Designing a nanobody against ribosomal protein uL24

The target was large ribosomal subunit protein uL24 from Betaproteobacteria.

Target sequence: MNKIRTGDEVIVLTGIDKGKIGRVLARVDDSYLVVDGVSQVLRHERPDPHREKEGGIHSKTMPIHQSNVAIFNAGTGKADKVKIRILESGQRVRAYKSTGEEIARSEQ

Starting nanobody, numbered sequentially rather than by an antibody scheme: QVQLVESGGGSVQAGGSLRLSCAASGSTFDIIIMGWYRQAPGKQRELVAAINNHGQTRYADFVKGRFTISRDNAKNTVYLQMNSLKPEDTAVYYCKAISLGGSSYDGEEDYWGQGTQVTVSS

A model of the two together, with the target as the first chain:
């Protein structure tokens, strides 16, 4: 079961992006995530008037291994763990370990 | 070990401004987030604003653009510029720093200042 899902806010635990907070844009596979503003690679592009490109330096967001992020609990302002809570209905929900609060699914 | 020293609190009339400062000293290399929390009498401590080591900011909904958090990396200091103050902003304001040693979230340490009183008269 994937504890970190698209729409979650996460904090980077290591590397040059350590401490950066971003929203998970996509899950690439069981191990890798694309996180907004994290693991960006600069790419120099030439101008291309046929494609209405002005050229210059552009950034591309690369996947990051999920072990290098943690769920971010905005209520406590810190990294947290995800735990699975089983409701009386039998439904499984994700909760912040520190507070027990349910991690809200994005309705966006 | 991280020590936090707050300043800039005091009394102002409604509509006034204050600037809070919090200087960090000691082992500041691993500080990844600094911020301000407040606690009014009879209430729980609540986030006001935070800024991380990459300049990303977060504000509580009640701030509504009235407060601005900033960070001076050379001085290891964060500031809270508080404008358009209201009587309901009256509280003790606490500086907080979060350090993350190593690559594990279990290595997080919280450091708190002693708090500074902000009082807004109607």
């Amino acid at each position: 079961m994937n504890k970190i899902r698209t729409g979650d806010e996460v904090i980077v635990l290591t590397g040059i992006d350590k401490g950066k907070i971003g929203r998970v844009l996509a899950r690439v596979d069981d191990s890798y995530l694309v996180v907004d503003g994290v693991s960006q690679v600069l790419r120099h592009e030439r101008p291309d008037p046929h494609r209405e490109k002005e050229g210059g330096i552009h950034s591309k967001t690369m996947p990051i291994h999920q072990s290098n992020v943690a769920i971010f609990n905005a209520g406590t302002g810190k990294a947290d763990k995800v735990k699975i809570r089983i409701l009386e209905s039998g439904q499984r929900v994700r909760a912040y370990k520190s507070t027990g609060e349910e991690i809200a699914r994005s309705e966006q | 070990q991280v020590q936090l020293v707050e300043s800039g609190g005091g009394s102002v009339q409604a509509g006034g401004s204050l600037r809070l400062s919090c200087a960090a000293s000691g082992s500041t290399f691993d500080i990844i987030i600094m911020g301000w929390y407040r606690q009014a009498p009879g209430k729980q401590r609540e986030l006001v604003a935070a800024i991380n080591n990459h300049g990303q900011t977060r504000y509580a909904d009640f701030v509504k653009g009235r407060f601005t958090i900033s960070r001076d990396n050379a001085k290891n200091t964060v500031y809270l510029q508080m404008n358009s103050l209201k009587p309901e902003d009256t509280a003790v304001y606490y500086c907080k720093a979060i350090s993350l040693g190593g690559s594990s979230y279990d290595g997080e340490e919280d450091y708190w200042g002693q708090g500074t009183q902000v009082t807004v008269s109607s």

All structures and effects on binding here were computed predictions, not laboratory measurements.

Round 1 changed the binder's glycine 102 to aspartate and tyrosine 105 to aspartate, both in CDR3. Gly102 had made a backbone hydrogen bond to target Lys18, and Tyr105 had rested against target Ala79 and Lys81. Relative to the incumbent, the best design so far, predicted binding was about the same, and the pair was dropped. Asp102 formed a salt bridge with Lys18 and Asp105 one with Lys81, while binder Leu100 gained packing on target Ile11. Exposed charges pair well with water too, so the bridges may only have repaid the contacts lost.

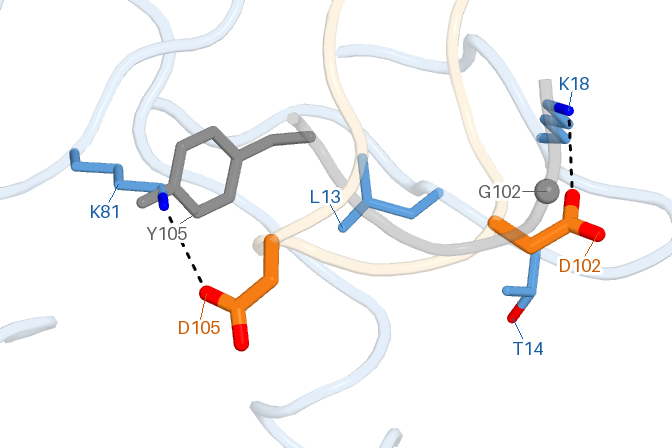
Tyrosine 105 to aspartate and glycine 102 to aspartate near target Lys18 and Lys81, with the old binder laid onto the new pose, old side chains gray, new ones orange and target residues blue. In every panel, a dashed line is a polar contact in that particular model; only those that persist from model to model count as bonds in the text.

Round 2 changed arginine 58 to phenylalanine in CDR2 and aspartate 106 to threonine in CDR3. Arg58 had formed a salt bridge with target Glu9, while Asp106 had only grazed target Lys81. The predicted effect on binding was neutral, and the incumbent stayed. Phe58 lay against target Ile21 and Phe72, Thr106 remained peripheral, and binder Glu108 lost its packing on target Lys78. Hydrophobic contact apparently could stand in for the salt bridge.

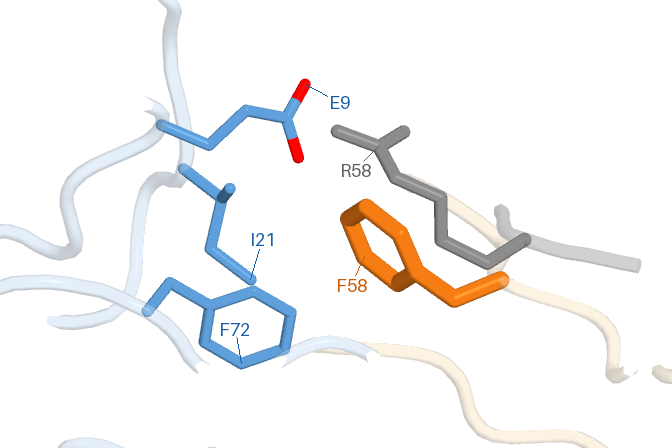
Arginine 58 to phenylalanine beside target Glu9, Ile21 and Phe72.

Round 3 changed arginine 58 to lysine and, in CDR3, aspartate 110 to tyrosine. Arg58 had paired with target Glu9, and Asp110 had packed and formed a salt bridge with target Lys78. In simulations of the complex, the variant bound far less favorably than the incumbent and was discarded. It had no reliable placement, so no new contacts could be read. Since lysine preserved the positive charge at 58, losing the acid at 110 was the likelier cause.

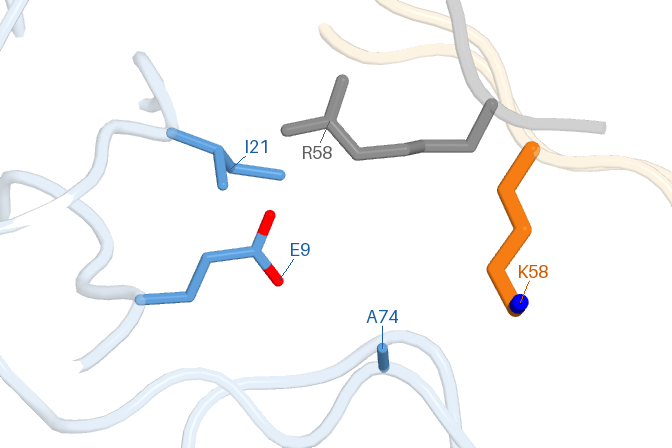
Arginine 58 to lysine beside target Glu9, Ile21 and Ala74.

Round 4 changed arginine 58 to tyrosine and aspartate 110 to tryptophan, again replacing the partners of target Glu9 and Lys78. The modelled hold on the target became far looser, and the incumbent remained. The complex was too uncertain to interpret. An aromatic ring had been tolerated at 58 in round 2, so suspicion again fell on the bulky, uncharged residue at 110.

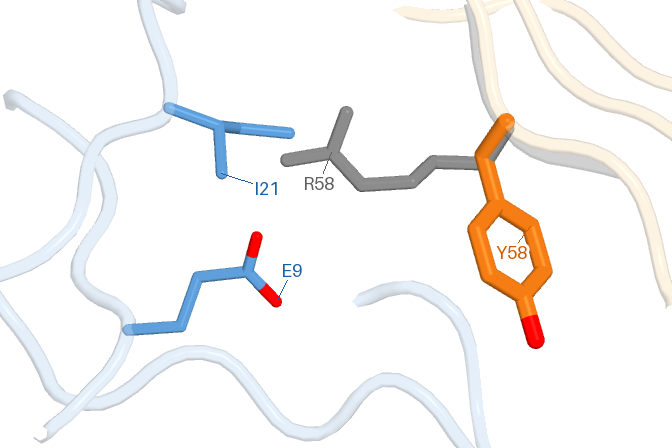
Arginine 58 to tyrosine near target Glu9 and Ile21, with the variant laid onto the earlier design's pose.

Round 5 changed isoleucine 33 to valine in CDR1 and asparagine 52 to proline in CDR2. Ile33 had lightly brushed target Ile11, Ile21, Phe72 and Gly77, and Asn52 had hydrogen-bonded to the backbone of target Gly19. The pair seemed to diminish predicted affinity sharply and was rejected. No dependable binding mode emerged. Proline might have distorted CDR2, or the shorter valine might have left a gap.

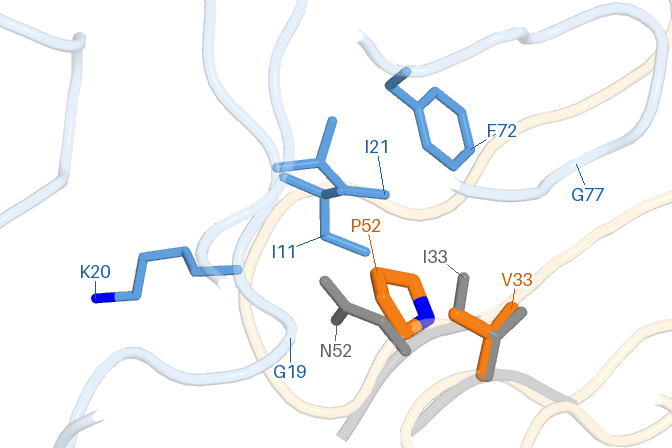
Isoleucine 33 to valine and asparagine 52 to proline near target Ile11, Gly19, Ile21 and Phe72, with the variant laid onto the earlier design's pose.

Round 6 changed isoleucine 33 to leucine and aspartate 110 to glutamate. Ile33 had skimmed the target's hydrophobic patch around Ile11, and Asp110 had paired with target Lys78. This counted as a plain downgrade to predicted binding, so neither was kept. The binder's position was again uncertain. Both substitutions preserved chemical character, which suggested that branching at 33 or length at 110 mattered.

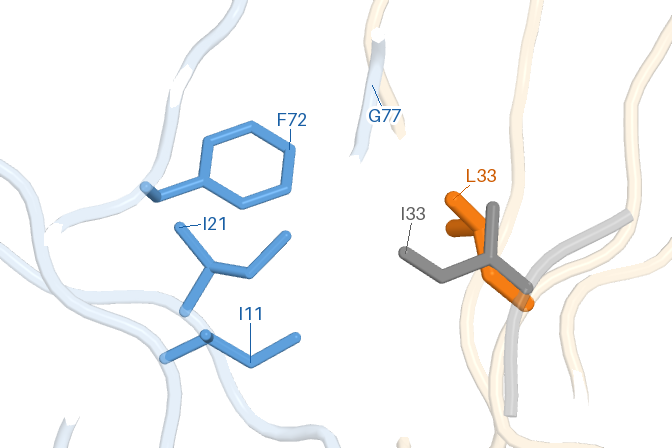
Isoleucine 33 to leucine beside target Ile11, Ile21, Phe72 and Gly77.

Round 7 changed histidine 54 to aspartate and arginine 58 to lysine, both in CDR2. His54 had lain against target Asp17, Gly19 and Lys20 and hydrogen-bonded to the backbone of target Lys18, while Arg58 had paired with target Glu9. Relative to the incumbent, predicted binding deteriorated greatly, and the variant was set aside. No trustworthy structure resulted. Aspartate would have removed the ring and put a negative charge near Asp17, a plausible but unproven cause.

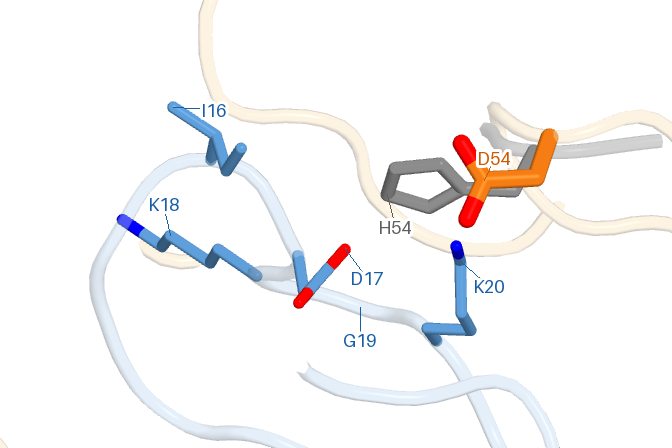
Histidine 54 to aspartate near target Asp17, Lys18, Gly19 and Lys20, with the variant laid onto the earlier design's pose.

Round 8 changed asparagine 52 to threonine and, in CDR3, serine 103 to asparagine. Asn52 had bonded to the backbone of target Gly19, and Ser103 had made only glancing contact with target Leu13 and Thr14. The predicted effect on binding was positive, and the variant became the incumbent. Thr52 packed against target Ile21, while Asn103 stayed marginal. Binder Ile33 and Gln56 gained packing on target Ile11 and Lys20 respectively, although binder Glu108 lost packing on target Lys78. The compact, partly nonpolar threonine may have let the surfaces settle closer, but neither substitution was tested alone.

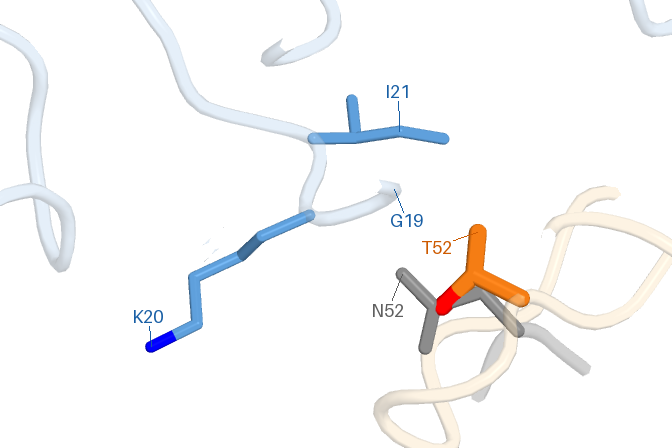
Asparagine 52 to threonine beside target Gly19, Lys20 and Ile21.

Round 9 changed glutamine 56 to threonine in CDR2 and glycine 102 to glutamate. Gln56 had packed along target Lys20 and Ile21 and hydrogen-bonded to the Ile21 backbone, and Gly102 had bonded to target Lys18. In simulations, the variant bound much less favorably than the incumbent and was not retained. Its placement was unreliable. Since an acid had been tolerated at 102 in round 1, threonine's shorter reach at 56 was the more natural suspect.

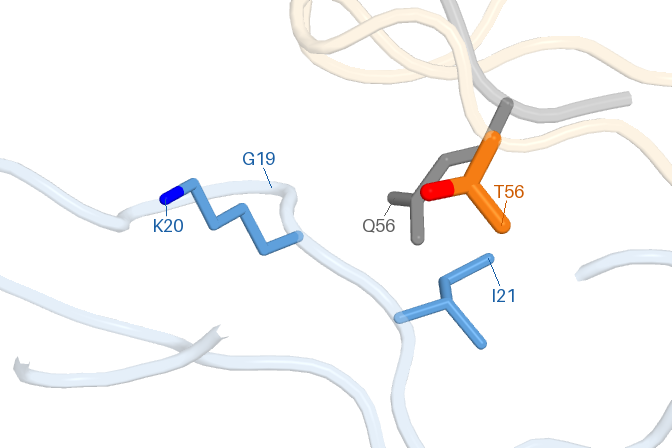
Glutamine 56 to threonine beside target Gly19, Lys20 and Ile21.

Round 10 changed histidine 54 to lysine and aspartate 110 to glutamate. His54 had fitted against the target loop from Asp17 to Lys20, and Asp110 had paired with target Lys78. The computed hold on the target was far looser, and the incumbent stood. Lys54 bonded to the backbone of target Ile16 and still touched Asp17 and Lys20, but lacked histidine's contacts with Lys18 and Gly19. Binder Thr52 gained a hydrogen bond to the Gly19 backbone. Glu110 kept the salt bridge to Lys78, whereas binder Glu108 lost its own. Poorer fit at 54 or competition between the glutamates could have been responsible.

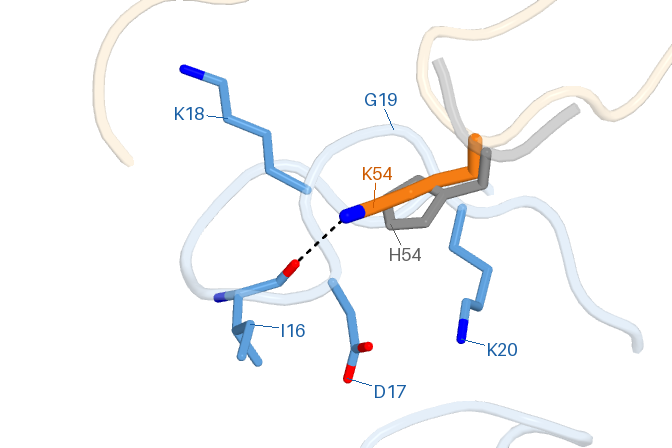
Histidine 54 to lysine beside the target stretch from Ile16 to Lys20.

Round 11 changed arginine 58 to tryptophan and, in CDR3, glutamate 108 to isoleucine. The old residues had formed salt bridges with target Glu9 and Lys78 respectively. The pair seemed to diminish predicted affinity severely and was discarded. No convincing complex was obtained. Tryptophan may have been too large, or isoleucine poorly suited to a polar site.

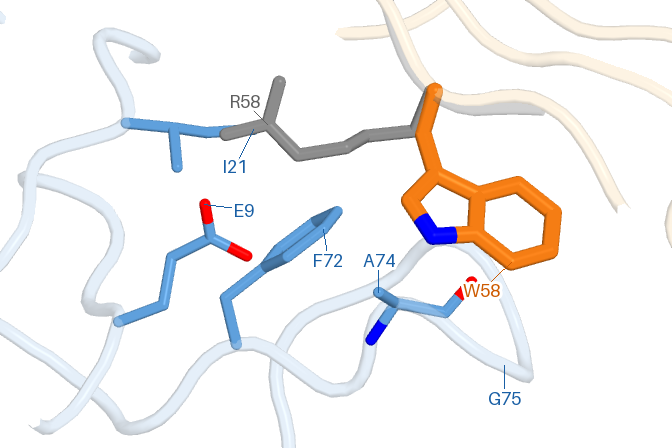
Arginine 58 to tryptophan near target Glu9, Ile21 and Phe72, with the variant laid onto the earlier design's pose.

Round 12 changed phenylalanine 29 to serine in CDR1 and glutamate 108 to glutamine. Phe29 had made no lasting contact with the target, and Glu108 had paired with target Lys78. This amounted to an upgrade to predicted binding, and both were carried forward. Ser29 also stayed clear of the target. Gln108 packed against target Lys78 and Ala79 and hydrogen-bonded to the Ala79 backbone. A neutral amide perhaps fitted better while Asp110 supplied the charge, though an indirect effect of Ser29 remained possible.

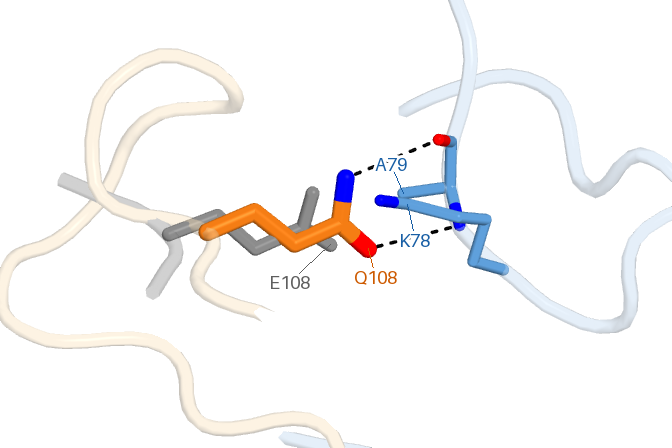
Glutamate 108 to glutamine beside target Lys78 and Ala79.

Round 13 changed aspartate 30 to isoleucine in CDR1 and asparagine 53 to leucine in CDR2. Asp30 had just reached target Lys18, and Asn53 had hydrogen-bonded to that lysine's backbone. Relative to the incumbent, predicted binding persisted about unchanged, and neither was adopted. Ile30 packed on Lys18, Leu53 scarcely met it, and binder His54 gained a hydrogen bond to the backbone of target Asp17. Binder Tyr37 lost its bond to target Thr76, and binder Asp106 lost a salt bridge it had by then formed with target Lys81. Gains and losses apparently cancelled.

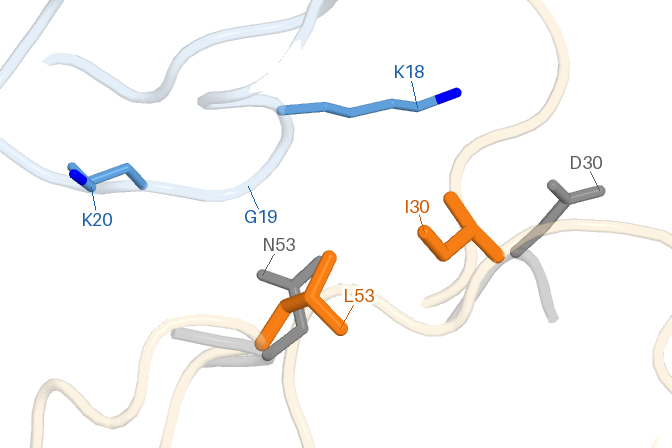
Asparagine 53 to leucine and aspartate 30 to isoleucine near target Lys18, Gly19 and Lys20.

Round 14 changed glycine 101 to leucine and tyrosine 105 to proline, both in CDR3. Gly101 had lacked any persistent target contact, while Tyr105 had rested on target Ala79, Asp80 and Lys81. The predicted effect on binding was positive, making this the new incumbent. Leu101 made no regular contact either, but Pro105 retained tyrosine's partners and added target Ala70. Binder Asp30 gained a salt bridge with target Lys18, while binder Gly102 lost its bond to that lysine and binder Asn103 lost contacts it had acquired with target Thr14. Both substitutions restrict the backbone, so together they may have steadied CDR3 in a snugger shape.

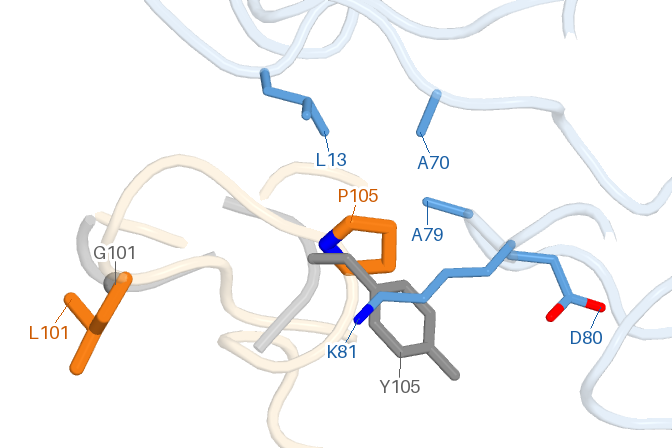
Tyrosine 105 to proline and glycine 101 to leucine near target Leu13, Ala70, Ala79, Asp80 and Lys81.

Round 15 changed arginine 58 to lysine and leucine 101 to tyrosine. Arg58 had paired with target Glu9, and Leu101 had not consistently touched the target. In simulations, the variant bound about as favorably as the incumbent, which was retained. Lys58 kept the salt bridge and packed on target Ile21 and Phe72, while Tyr101 found no stable partner. This suggested that the substitutions accompanying lysine had driven the losses in rounds 3 and 7.

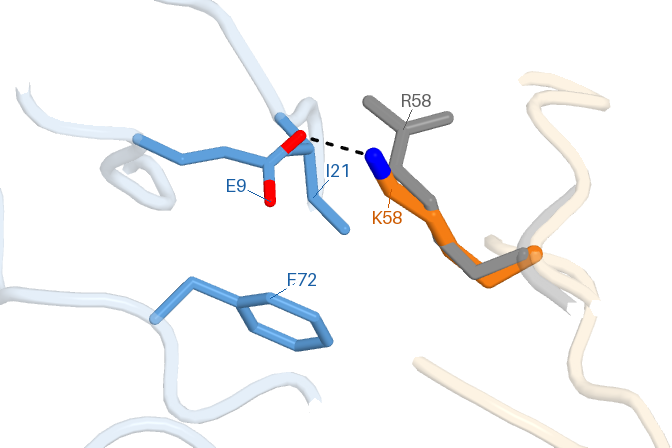
Arginine 58 to lysine beside target Glu9, Ile21 and Phe72.

Round 16 changed arginine 58 to glycine and, in CDR3, leucine 100 to isoleucine. Arg58 had paired with target Glu9, and Leu100 had packed on target Leu13 and Lys18, with a backbone hydrogen bond to the latter. The modelled hold on the target became far looser, and the pair was rejected. Gly58 had no sustained contact, and Ile100 kept only the backbone bond. Binder Ile33, Tyr37 and Gln56 also lost contacts with target Ile11, Thr76 and Lys20 respectively. Emptying position 58 and moving the branch at 100 probably loosened the wider interface.

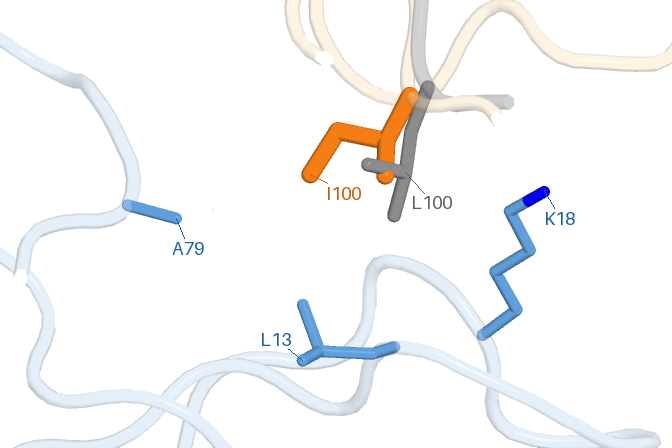
Leucine 100 to isoleucine beside target Leu13, Lys18 and Ala79.

The best design came from round 14 and carried Ser29, Thr52, Leu101, Asn103, Pro105 and Gln108. It was predicted to bind far better than the start, with a confidently modelled interface.

Final sequence: QVQLVESGGGSVQAGGSLRLSCAASGSTSDIIIMGWYRQAPGKQRELVAAITNHGQTRYADFVKGRFTISRDNAKNTVYLQMNSLKPEDTAVYYCKAISLLGNSPDGQEDYWGQGTQVTVSS

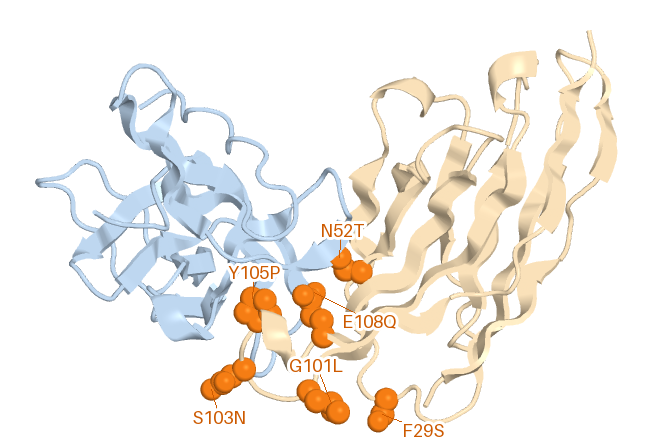
The final complex, with the target pale blue, the binder pale orange and side chains that differ from the start as orange spheres.

Along the target stretch from Asp17 to Ile21, the predictions favored shape fit and backbone hydrogen bonds, supplied by the binder's compact Thr52, the ring of His54 and the long amide of Gln56. Binder Ile33 and Leu100 provided nonpolar packing on target Ile11 and Leu13. Binder position 58 accepted either a positive side chain for target Glu9 or a phenylalanine for target Ile21 and Phe72. Around target Lys78 to Lys81, the preferred binder had a short acid at 110, a neutral amide at 108 and proline at 105, supported by Ile98 packing on Lys78 and framework Tyr37 bonding to the target's Thr76 backbone.

The predictions disfavored every variant that replaced binder Ile33, His54, Gln56, Leu100 or Asp110, even conservatively, along with those carrying proline at 52, glycine or tryptophan at 58, or isoleucine at 108. Because substitutions always came in pairs, these assignments remained inferences. Overall, the models rewarded close packing and bonds to the target's backbone more consistently than additional salt bridges.